A tyrosine on a target strand stands out at this site, offering a flat aromatic ring with a polar hydroxyl at its edge. Both the helix and the last strand of the starting binder touch it. The target is a CarD-like/TRCF RNAP-interacting domain-containing protein from Jeotgalibaca, and the binder is a 64-residue minibinder. Every structure and binding effect below is computed, presumably a reasonable estimate from a predictive model, and none has been measured.

Target sequence: MYQVEDYIIYGNEGVCQIEAIEMLDLLKSGKEKAYYVLQPVYRNGTVYTPVDTKVFMRHVITEEAANDLIDQMPSIRAEASGPTNASILKNKYTAAIQENNATDLIQLIKSIYKKAAIAQEKNKKMGQTDKFFLRKSEDLLYGELAVALDMPRNRVRDHVEQRLADLARK
Starting binder: MRELSRAAALRLAIEGARLLLARFAFPDDAEVVVDVPDDDDPDRRFRLRITLNGDGSFTVEELQ

Predicted structure:
């Protein structure tokens, strides 16, 4: 059960804050249902969703878990090869994002960057599907890390890079 | 300075969602814009966009 003021991951909206729980009789059936009132942190619009929704929900990770995740990033394997069919690739990326697992998001991001680096060596540009899903995955990951670490989203990349650089000097 | 109250906004969002449900048997990304005049300032209007998301949820956004 989620509480008012909790920060949560909600489907493909990414990070939201629960602002309220409201009892609504949307269908005028005489029977009220409980709804979460969700405010996406990084965009306008308030989402009203039933508390028994089938859309993925979980708490934003803790600061401790976020730091552990950052420390693990170098050990997460990247895959450079994969489906060349655009439709199959899109389905694979969509499924990976829908799992809403931070480690899977990191693997996806690293794999797209590795694929892009290989393409650049061959004078080829990153494909449109890769660009779209890279942006989506980074928005989700950095948005969650920003909330967990209590910092602006636009500072997260520099923070991660600095922390990993500090660890490499050991 | 005059803000539409949260309770009034919710009531209007529910009415908008009900209008969409009444017009579409299985709405998927259906939306409506509701204009609400400011009771204290006849030259000011609040505009809300209500969207049925197709998964049992709906979104309410104030438009400028």
């Amino acid at each position: 059960m989620y509480q008012v003021e909790d920060y949560i991951i909600y489907g493909n909206e990414g990070v939201c804050q629960i602002e309220a729980i409201e009892m609504l009789d949307l269908l005028k059936s005489g029977k009220e249902k409980a709804y979460y009132v969700l405010q996406p942190v990084y965009r306008n619009g308030t989402v009203y969703t039933p508390v028994d929704t089938k859309v993925f929900m979980r708490h934003v990770i803790t600061e401790e878990a976020a730091n552990d995740l950052i420390d693990q990033m170098p050990s997460i394997r990247a895959e450079a090869s994969g489906p060349t069919n655009a439709s199959i690739l899109k389905n694979k990326y969509t499924a990976a994002i829908q799992e809403n697992n931070a480690t899977d998001l990191i693997q996806l991001i690293k794999s797209i960057y590795k694929k892009a680096a290989i393409a650049q060596e061959k004078n080829k540009k990153m494909g449109q599907t890769d660009k779209f899903f890279l942006r989506k995955s980074e928005d989700l990951l950095y948005g969650e890390l920003a909330v967990a670490l209590d910092m602006p989203r636009n500072r997260v990349r520099d923070h991660v890079e600095q922390r990993l650089a500090d660890l490499a000097r050991k | 300075m005059r803000e539409l109250s949260r309770a009034a906004a919710l009531r209007l969002a529910i009415e908008g969602a009900r209008l969409l449900l009444a017009r579409f048997a299985f709405p998927d990304d259906a939306e409506v814009v509701v204009d609400v005049p400011d009771d204290d300032d006849p030259d000011r209007r609040f505009r809300l966009r209500i969207t049925l998301n197709g998964d049992g949820s709906f979104t309410v956004e104030e438009l400028q």

The tyrosine is target Tyr48. In the starting model, binder Leu10 and Ile14 on helix 1 cover target Leu24, with Leu10 also reaching Tyr48 and Ile14 reaching Leu26. Binder strand 3 pairs with the target through backbone hydrogen bonds, Phe58 with Tyr48 and Val60 with Thr46. The starting design is the first baseline; substitutions carry forward only when a step replaces it.

## Step 1: two loops and a strand

What do p.Glu3Arg + p.Asp28Arg + p.Val32Gly do, the first two in loops and the third on strand 1?

Result: Predicted binding is essentially unchanged, and the baseline stays. None of the three positions has a steady target contact before or after. Elsewhere, binder Phe58 loses its contact with target Leu24. The new charges probably sit too far from the target to matter much.

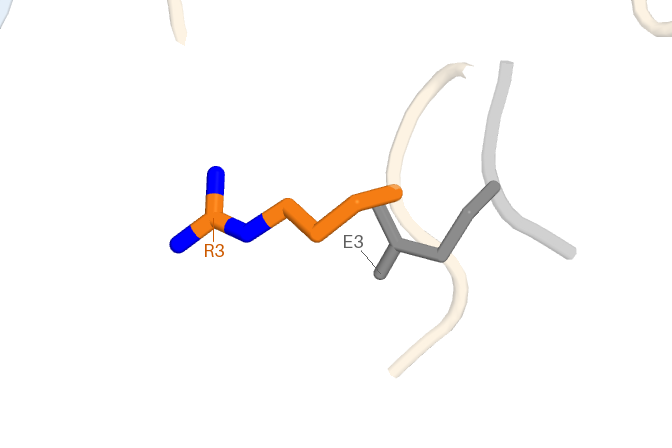
p.Glu3Arg, with the old side chain gray and the new one orange; no target residue, which would be blue, is close enough to be drawn. Each close-up shows one of several predicted models, with close polar atoms joined by dashes; the text counts only contacts that most of the models share.

## Step 2: two helix arginines

How does helix 1 fare with p.Arg6Ala + p.Arg18Tyr?

Result: The pair is computed to be neutral, so the baseline stays. Arg6 had a salt bridge with target Glu19, which Ala6 cannot make. Arg18's side chain hydrogen-bonded to the backbone of target Asp25 and Leu26 and lay along Leu26 and Lys28; Tyr18 keeps only Leu26. The pose shifts, and binder Arg11 gains a salt bridge with target Glu22, which may offset the loss.

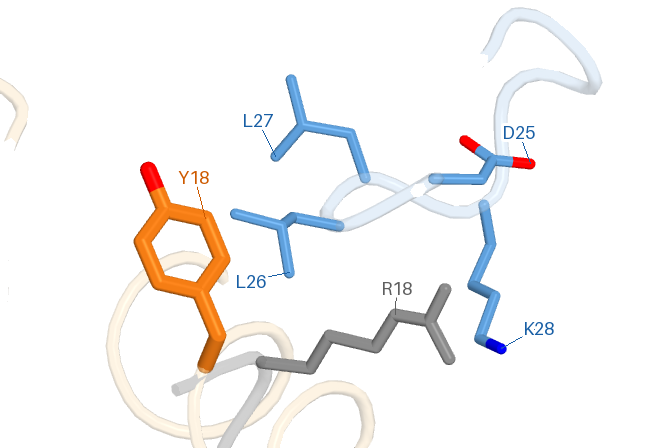
p.Arg18Tyr beside target Asp25, Leu26, Leu27 and Lys28.

## Step 3: three greasy positions

Can the core of the interface take p.Leu10Ile + p.Ile14Gln + p.Phe58His?

Result: Predicted binding is far weaker, and the baseline stays. Leu10 and Phe58 both touched target Leu24 and Tyr48, while Ile14 covered Leu24 and Leu26. The model cannot place the variant reliably, so its new contacts can't be read. One likely factor is polarity, since glutamine and histidine replace greasy side chains facing target leucines.

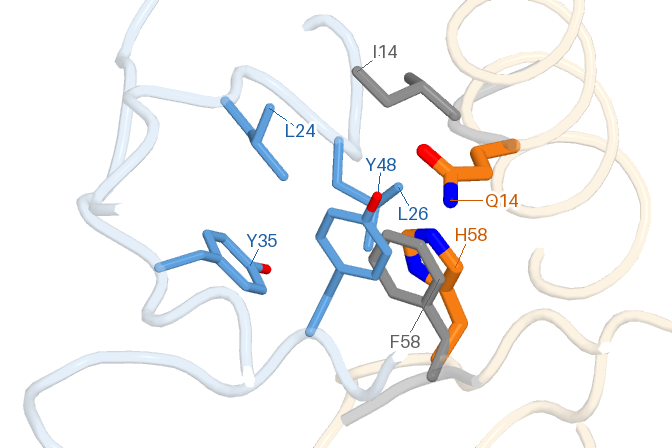
p.Phe58His and p.Ile14Gln, laid onto the earlier design's pose, near target Leu24, Leu26, Tyr35 and Tyr48.

## Step 4: trimming the contact side chains

What follows from p.Leu10Ala + p.Arg18Gln + p.Val60Ala, which shorten two helix residues and one on strand 3?

Result: No real change is expected, and the baseline stays. Ala10 still touches target Glu22 and Tyr48 but gives up Leu24. Gln18 keeps its hydrogen bond to the backbone of Asp25 and its contacts with Leu26 and Lys28. Ala60 keeps the backbone pairing with Thr46 but not the contact with Tyr48. Perhaps enough of the interface survives the lost bulk.

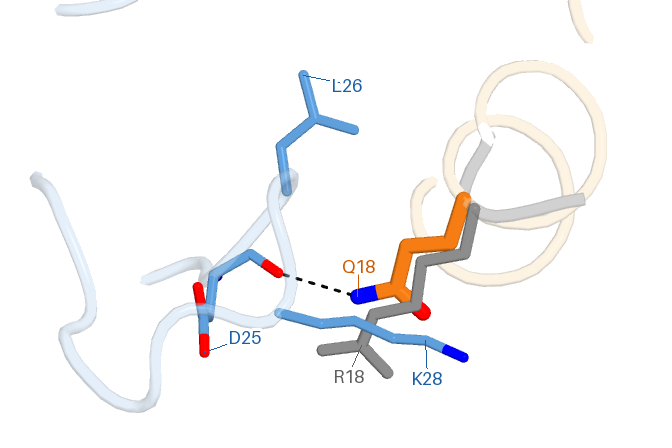
p.Arg18Gln beside target Asp25, Leu26 and Lys28.

## Step 5: swapping charges

What if charge flips on the helix and in a loop, with p.Arg18Asp + p.Asp55Lys + p.Val60Ile?

Result: The trio is computed to be unfavorable, and the baseline stays. Asp18 still lies against target Leu26 and Lys28 but loses both hydrogen bonds to the target backbone. Lys55 remains on Val55, and Ile60 keeps Val60's contacts. An acidic side chain near target Asp25 may be repelled, though the step doesn't isolate that effect.

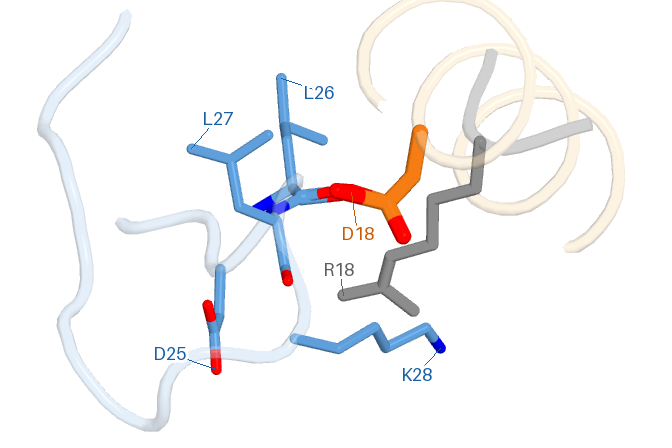
p.Arg18Asp beside target Asp25, Leu26, Leu27 and Lys28.

## Step 6: moving the aromatic ring

Can the ring move from strand to helix, through p.Leu10Phe + p.Phe58Val?

Result: The exchange is expected to hurt, and the baseline stays. Phe10 only grazes target Tyr48, losing Glu22 and Leu24. Val58 keeps its backbone pairing with Tyr48 and its contact with Leu26, but its side chain no longer reaches Leu24 or Tyr48. Valine is probably too small to fill phenylalanine's place.

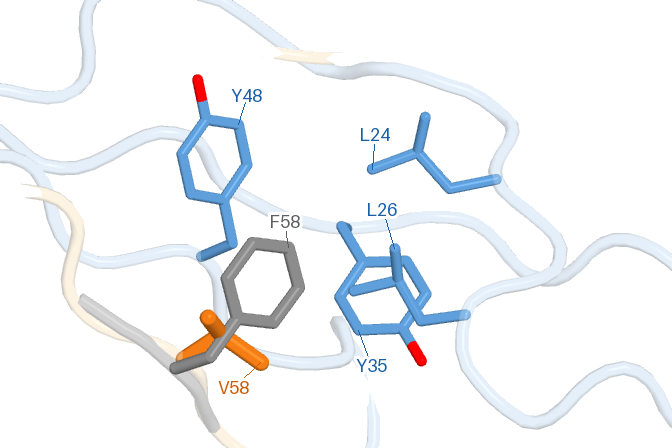
p.Phe58Val near target Leu24, Leu26, Tyr35 and Tyr48.

## Step 7: away from the contacts

Do p.Glu3Arg + p.Leu12Ala + p.Phe26Leu, at two loop positions and one on the helix, affect binding?

Result: Predicted binding is stronger, and all three carry forward into a new baseline. None of these positions has a steady target contact before or after. Binder Ala17 gains a contact with target Leu26, while Phe58 loses Leu24. These small changes don't explain the gain.

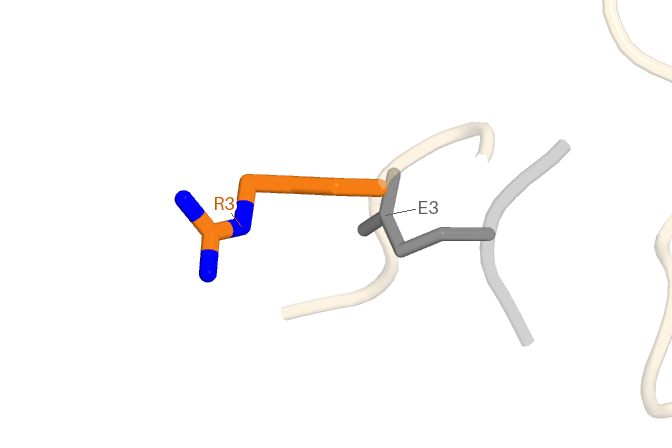
p.Glu3Arg, with no target residue close enough to be drawn.

## Step 8: acid on the helix, ring on the strand

How does the site receive p.Ala9Glu + p.Val60Tyr?

Result: This is computed to be strongly unfavorable, and the baseline stays. Ala9 brushed target Tyr48; Glu9 has no steady contact. Tyr60 keeps the backbone pairing with Thr46 and touches both Thr46 and Tyr48, yet binder Leu10 loses Glu22 and Ala13 loses Tyr48. The larger ring may crowd the helix away.

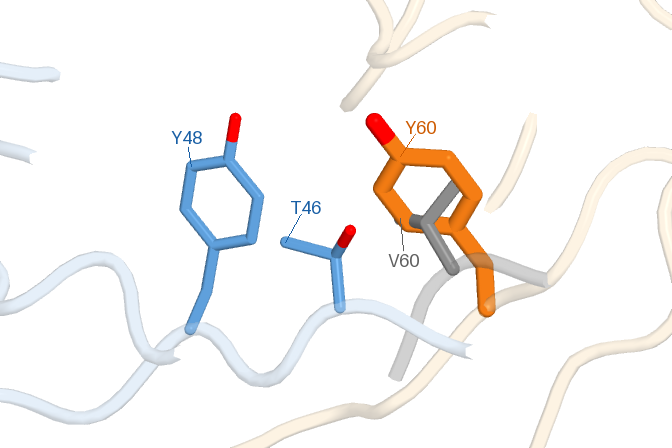
p.Val60Tyr beside target Thr46 and Tyr48.

## Step 9: a larger residue on the helix

What does added bulk do in p.Leu4Met + p.Ala9Leu?

Result: Predicted binding holds level, and the baseline stays. Position 4, in a loop, has no steady target contact either way. Leu9 still brushes Tyr48 and now grazes Thr46 too. Such light contact probably adds little.

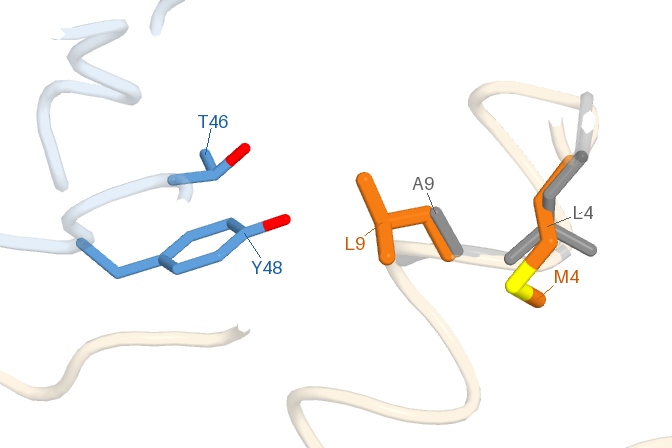
p.Ala9Leu and p.Leu4Met near target Thr46 and Tyr48.

## Step 10: the same leucine with a new partner

Does the picture differ for p.Ala9Leu + p.Asn53Phe, the second on strand 2?

Result: The pair is expected to help, and both substitutions join the baseline. Leu9 lightly touches target Thr46 and Tyr48, as before. Asn53 had a faint contact with Val47, and Phe53 has no steady one. Binder Leu10 and Phe58 regain Leu24, but Ile14 and Ala17 lose Leu26. The extra greasy contact at Leu24 may contribute; which substitution matters more is unresolved.

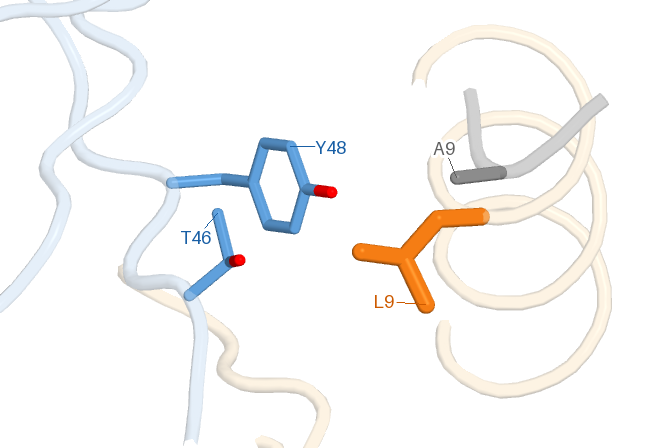
p.Ala9Leu beside target Thr46 and Tyr48.

## Step 11: helix and strand edges

What do p.Leu9Ile + p.Glu61Asn + p.Glu62Ala do, the last two on strand 3?

Result: Predicted binding drops sharply, and the baseline stays. Ile9 keeps a light touch on target Tyr48 but not Thr46. Glu61 grazed Asn44 and Gly45; Asn61 instead hydrogen-bonds to target Arg43. Position 62 touches nothing steadily. Binder Ala13 loses Tyr48 and Leu21 loses Leu26, but the contacts don't account for so large a fall.

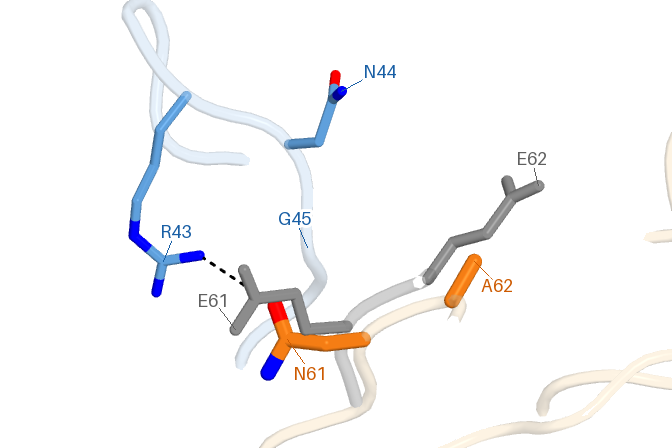
p.Glu61Asn and p.Glu62Ala near target Arg43, Asn44 and Gly45.

## Step 12: a flexible and a polar side chain

Can strand 3 work with p.Phe58Met + p.Val60Asn?

Result: The combination is expected to hurt badly, and the baseline stays. Met58 keeps target Leu26, Tyr48 and the backbone pairing but loses Leu24 and Tyr35. Asn60 keeps its pairing with Thr46 and adds hydrogen bonds to Arg43 and Tyr48. Those gains evidently don't compensate in the model, perhaps because methionine lacks an aromatic ring.

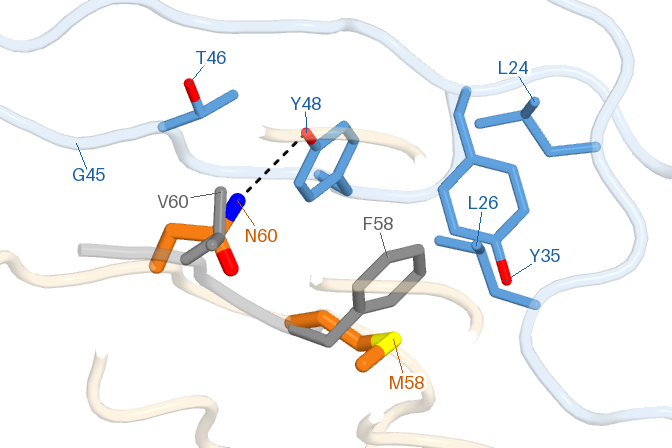
p.Phe58Met and p.Val60Asn near target Leu24, Leu26, Tyr35, Gly45, Thr46 and Tyr48.

## Step 13: two lysines

How do p.Asp55Lys + p.Glu61Lys, each turning an acid into a base, fare?

Result: Predicted binding is weaker, and the baseline stays. Asp55 rested on target Val55; Lys55 merely grazes Pro50. Lys61 brushes Gly45 but no longer Asn44. Binder Phe53 gains Tyr10 and Val47, while Phe58 loses Leu24. Lysine at 61 may be repelled by nearby target Arg43.

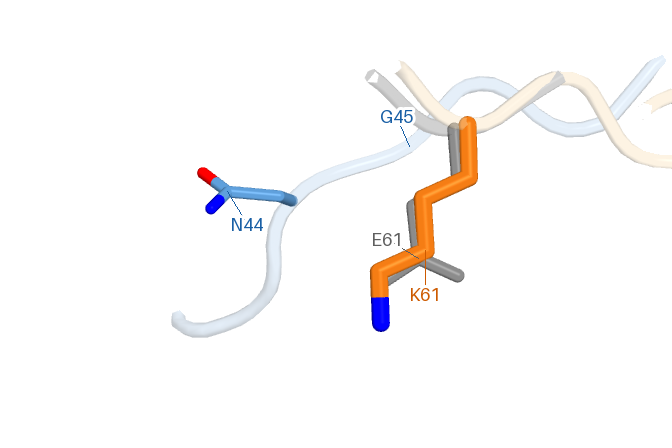
p.Glu61Lys beside target Asn44 and Gly45.

## Step 14: reshaping a greasy residue

What do p.Ile14Leu + p.Val32Gly + p.Glu62Gln bring?

Result: The set is computed to be favorable and becomes the baseline. Ile14 touched target Leu24; Leu14 touches Leu26 instead. Positions 32 and 62 have no steady contact before or after. The backbone of binder Gly56 gains a hydrogen bond to Tyr35, while Asp55 loses Val55 and Phe58 loses Leu26. Leucine at 14 keeps the spot greasy, but the contacts don't settle where the gain comes from.

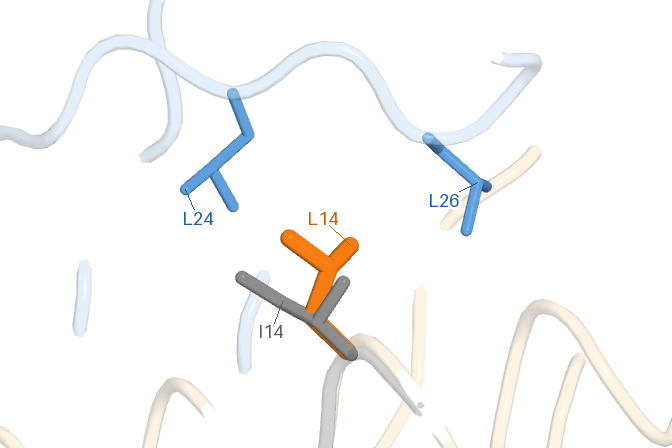
p.Ile14Leu beside target Leu24 and Leu26.

## Step 15: polar swaps at the rim

Are the light contacts sensitive to p.Arg3Gln + p.Leu9Thr + p.Glu61Gln?

Result: Predicted binding barely moves, and the baseline stays. Arg3's faint contact with target Asn44 disappears. Thr9 still brushes Tyr48 but not Thr46, and Gln61 grazes Asn44 and Gly45 just as Glu61 did. There was probably little to lose in contacts this slight.

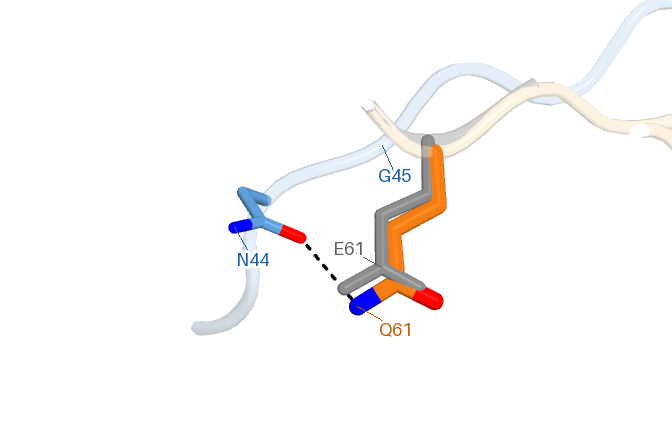
p.Glu61Gln beside target Asn44 and Gly45.

## Step 16: greasy without a ring

Will p.Phe58Leu + p.Glu61Asp serve on strand 3?

Result: Predicted binding is much weaker, and the baseline stays. Leu58 keeps its backbone pairing and contact with target Tyr48 but loses Leu24 and Tyr35. Asp61 forms a salt bridge with Arg43. Binder Leu10 also loses Glu22 and Tyr48. Leucine's missing aromatic ring may matter here, and the salt bridge doesn't rescue the pair.

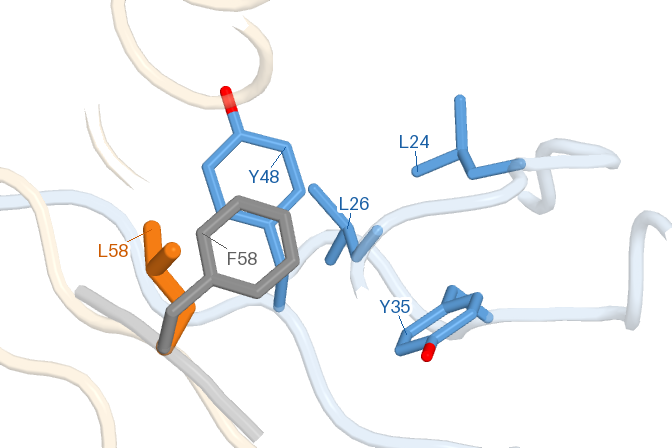
p.Phe58Leu near target Leu24, Leu26, Tyr35 and Tyr48.

## What this target wants from a binder

The best design is the baseline set in step 14, with predicted binding far stronger than the start.

Final binder: MRRLSRAALLRAALEGARLLLARFALPDDAEGVVDVPDDDDPDRRFRLRITLFGDGSFTVEQLQ

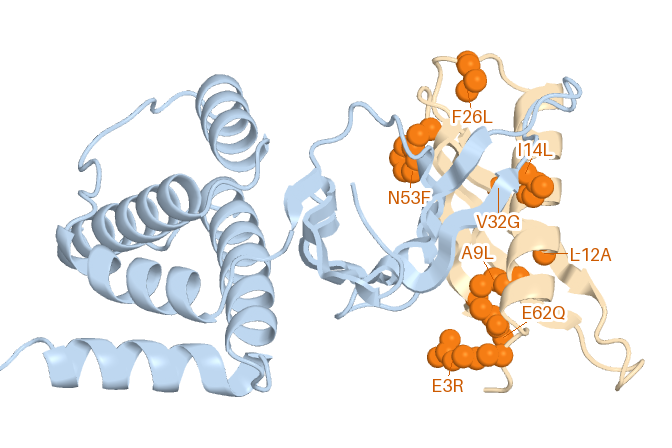
The whole final complex, with the target pale blue, the binder pale orange and the side chains that differ from the start as orange spheres.

The predictions favor a greasy helix face and a paired strand around target Leu24, Leu26 and Tyr48. Phenylalanine at 58 is the clearest preference: histidine, valine, methionine and leucine all coincide with weaker predicted binding, though always alongside other substitutions. Position 14 suits a greasy residue, with leucine in a favorable set and glutamine in a very poor one. Leucine serves well at 10, but alanine is tolerated in one combination.

At 60, a small greasy residue beside the backbone pairing looks safest. Alanine is neutral in company, while the sets with isoleucine, tyrosine or asparagine all do worse. At 18, arginine, glutamine and tyrosine appear workable, whereas aspartate near target Asp25 is best avoided. Lysine at 55 appears only in weaker sets. Glutamine can replace glutamate at 61, so a negative charge there seems unnecessary.

Some predicted gains come with substitutions that barely meet the target, and the contacts leave those unexplained.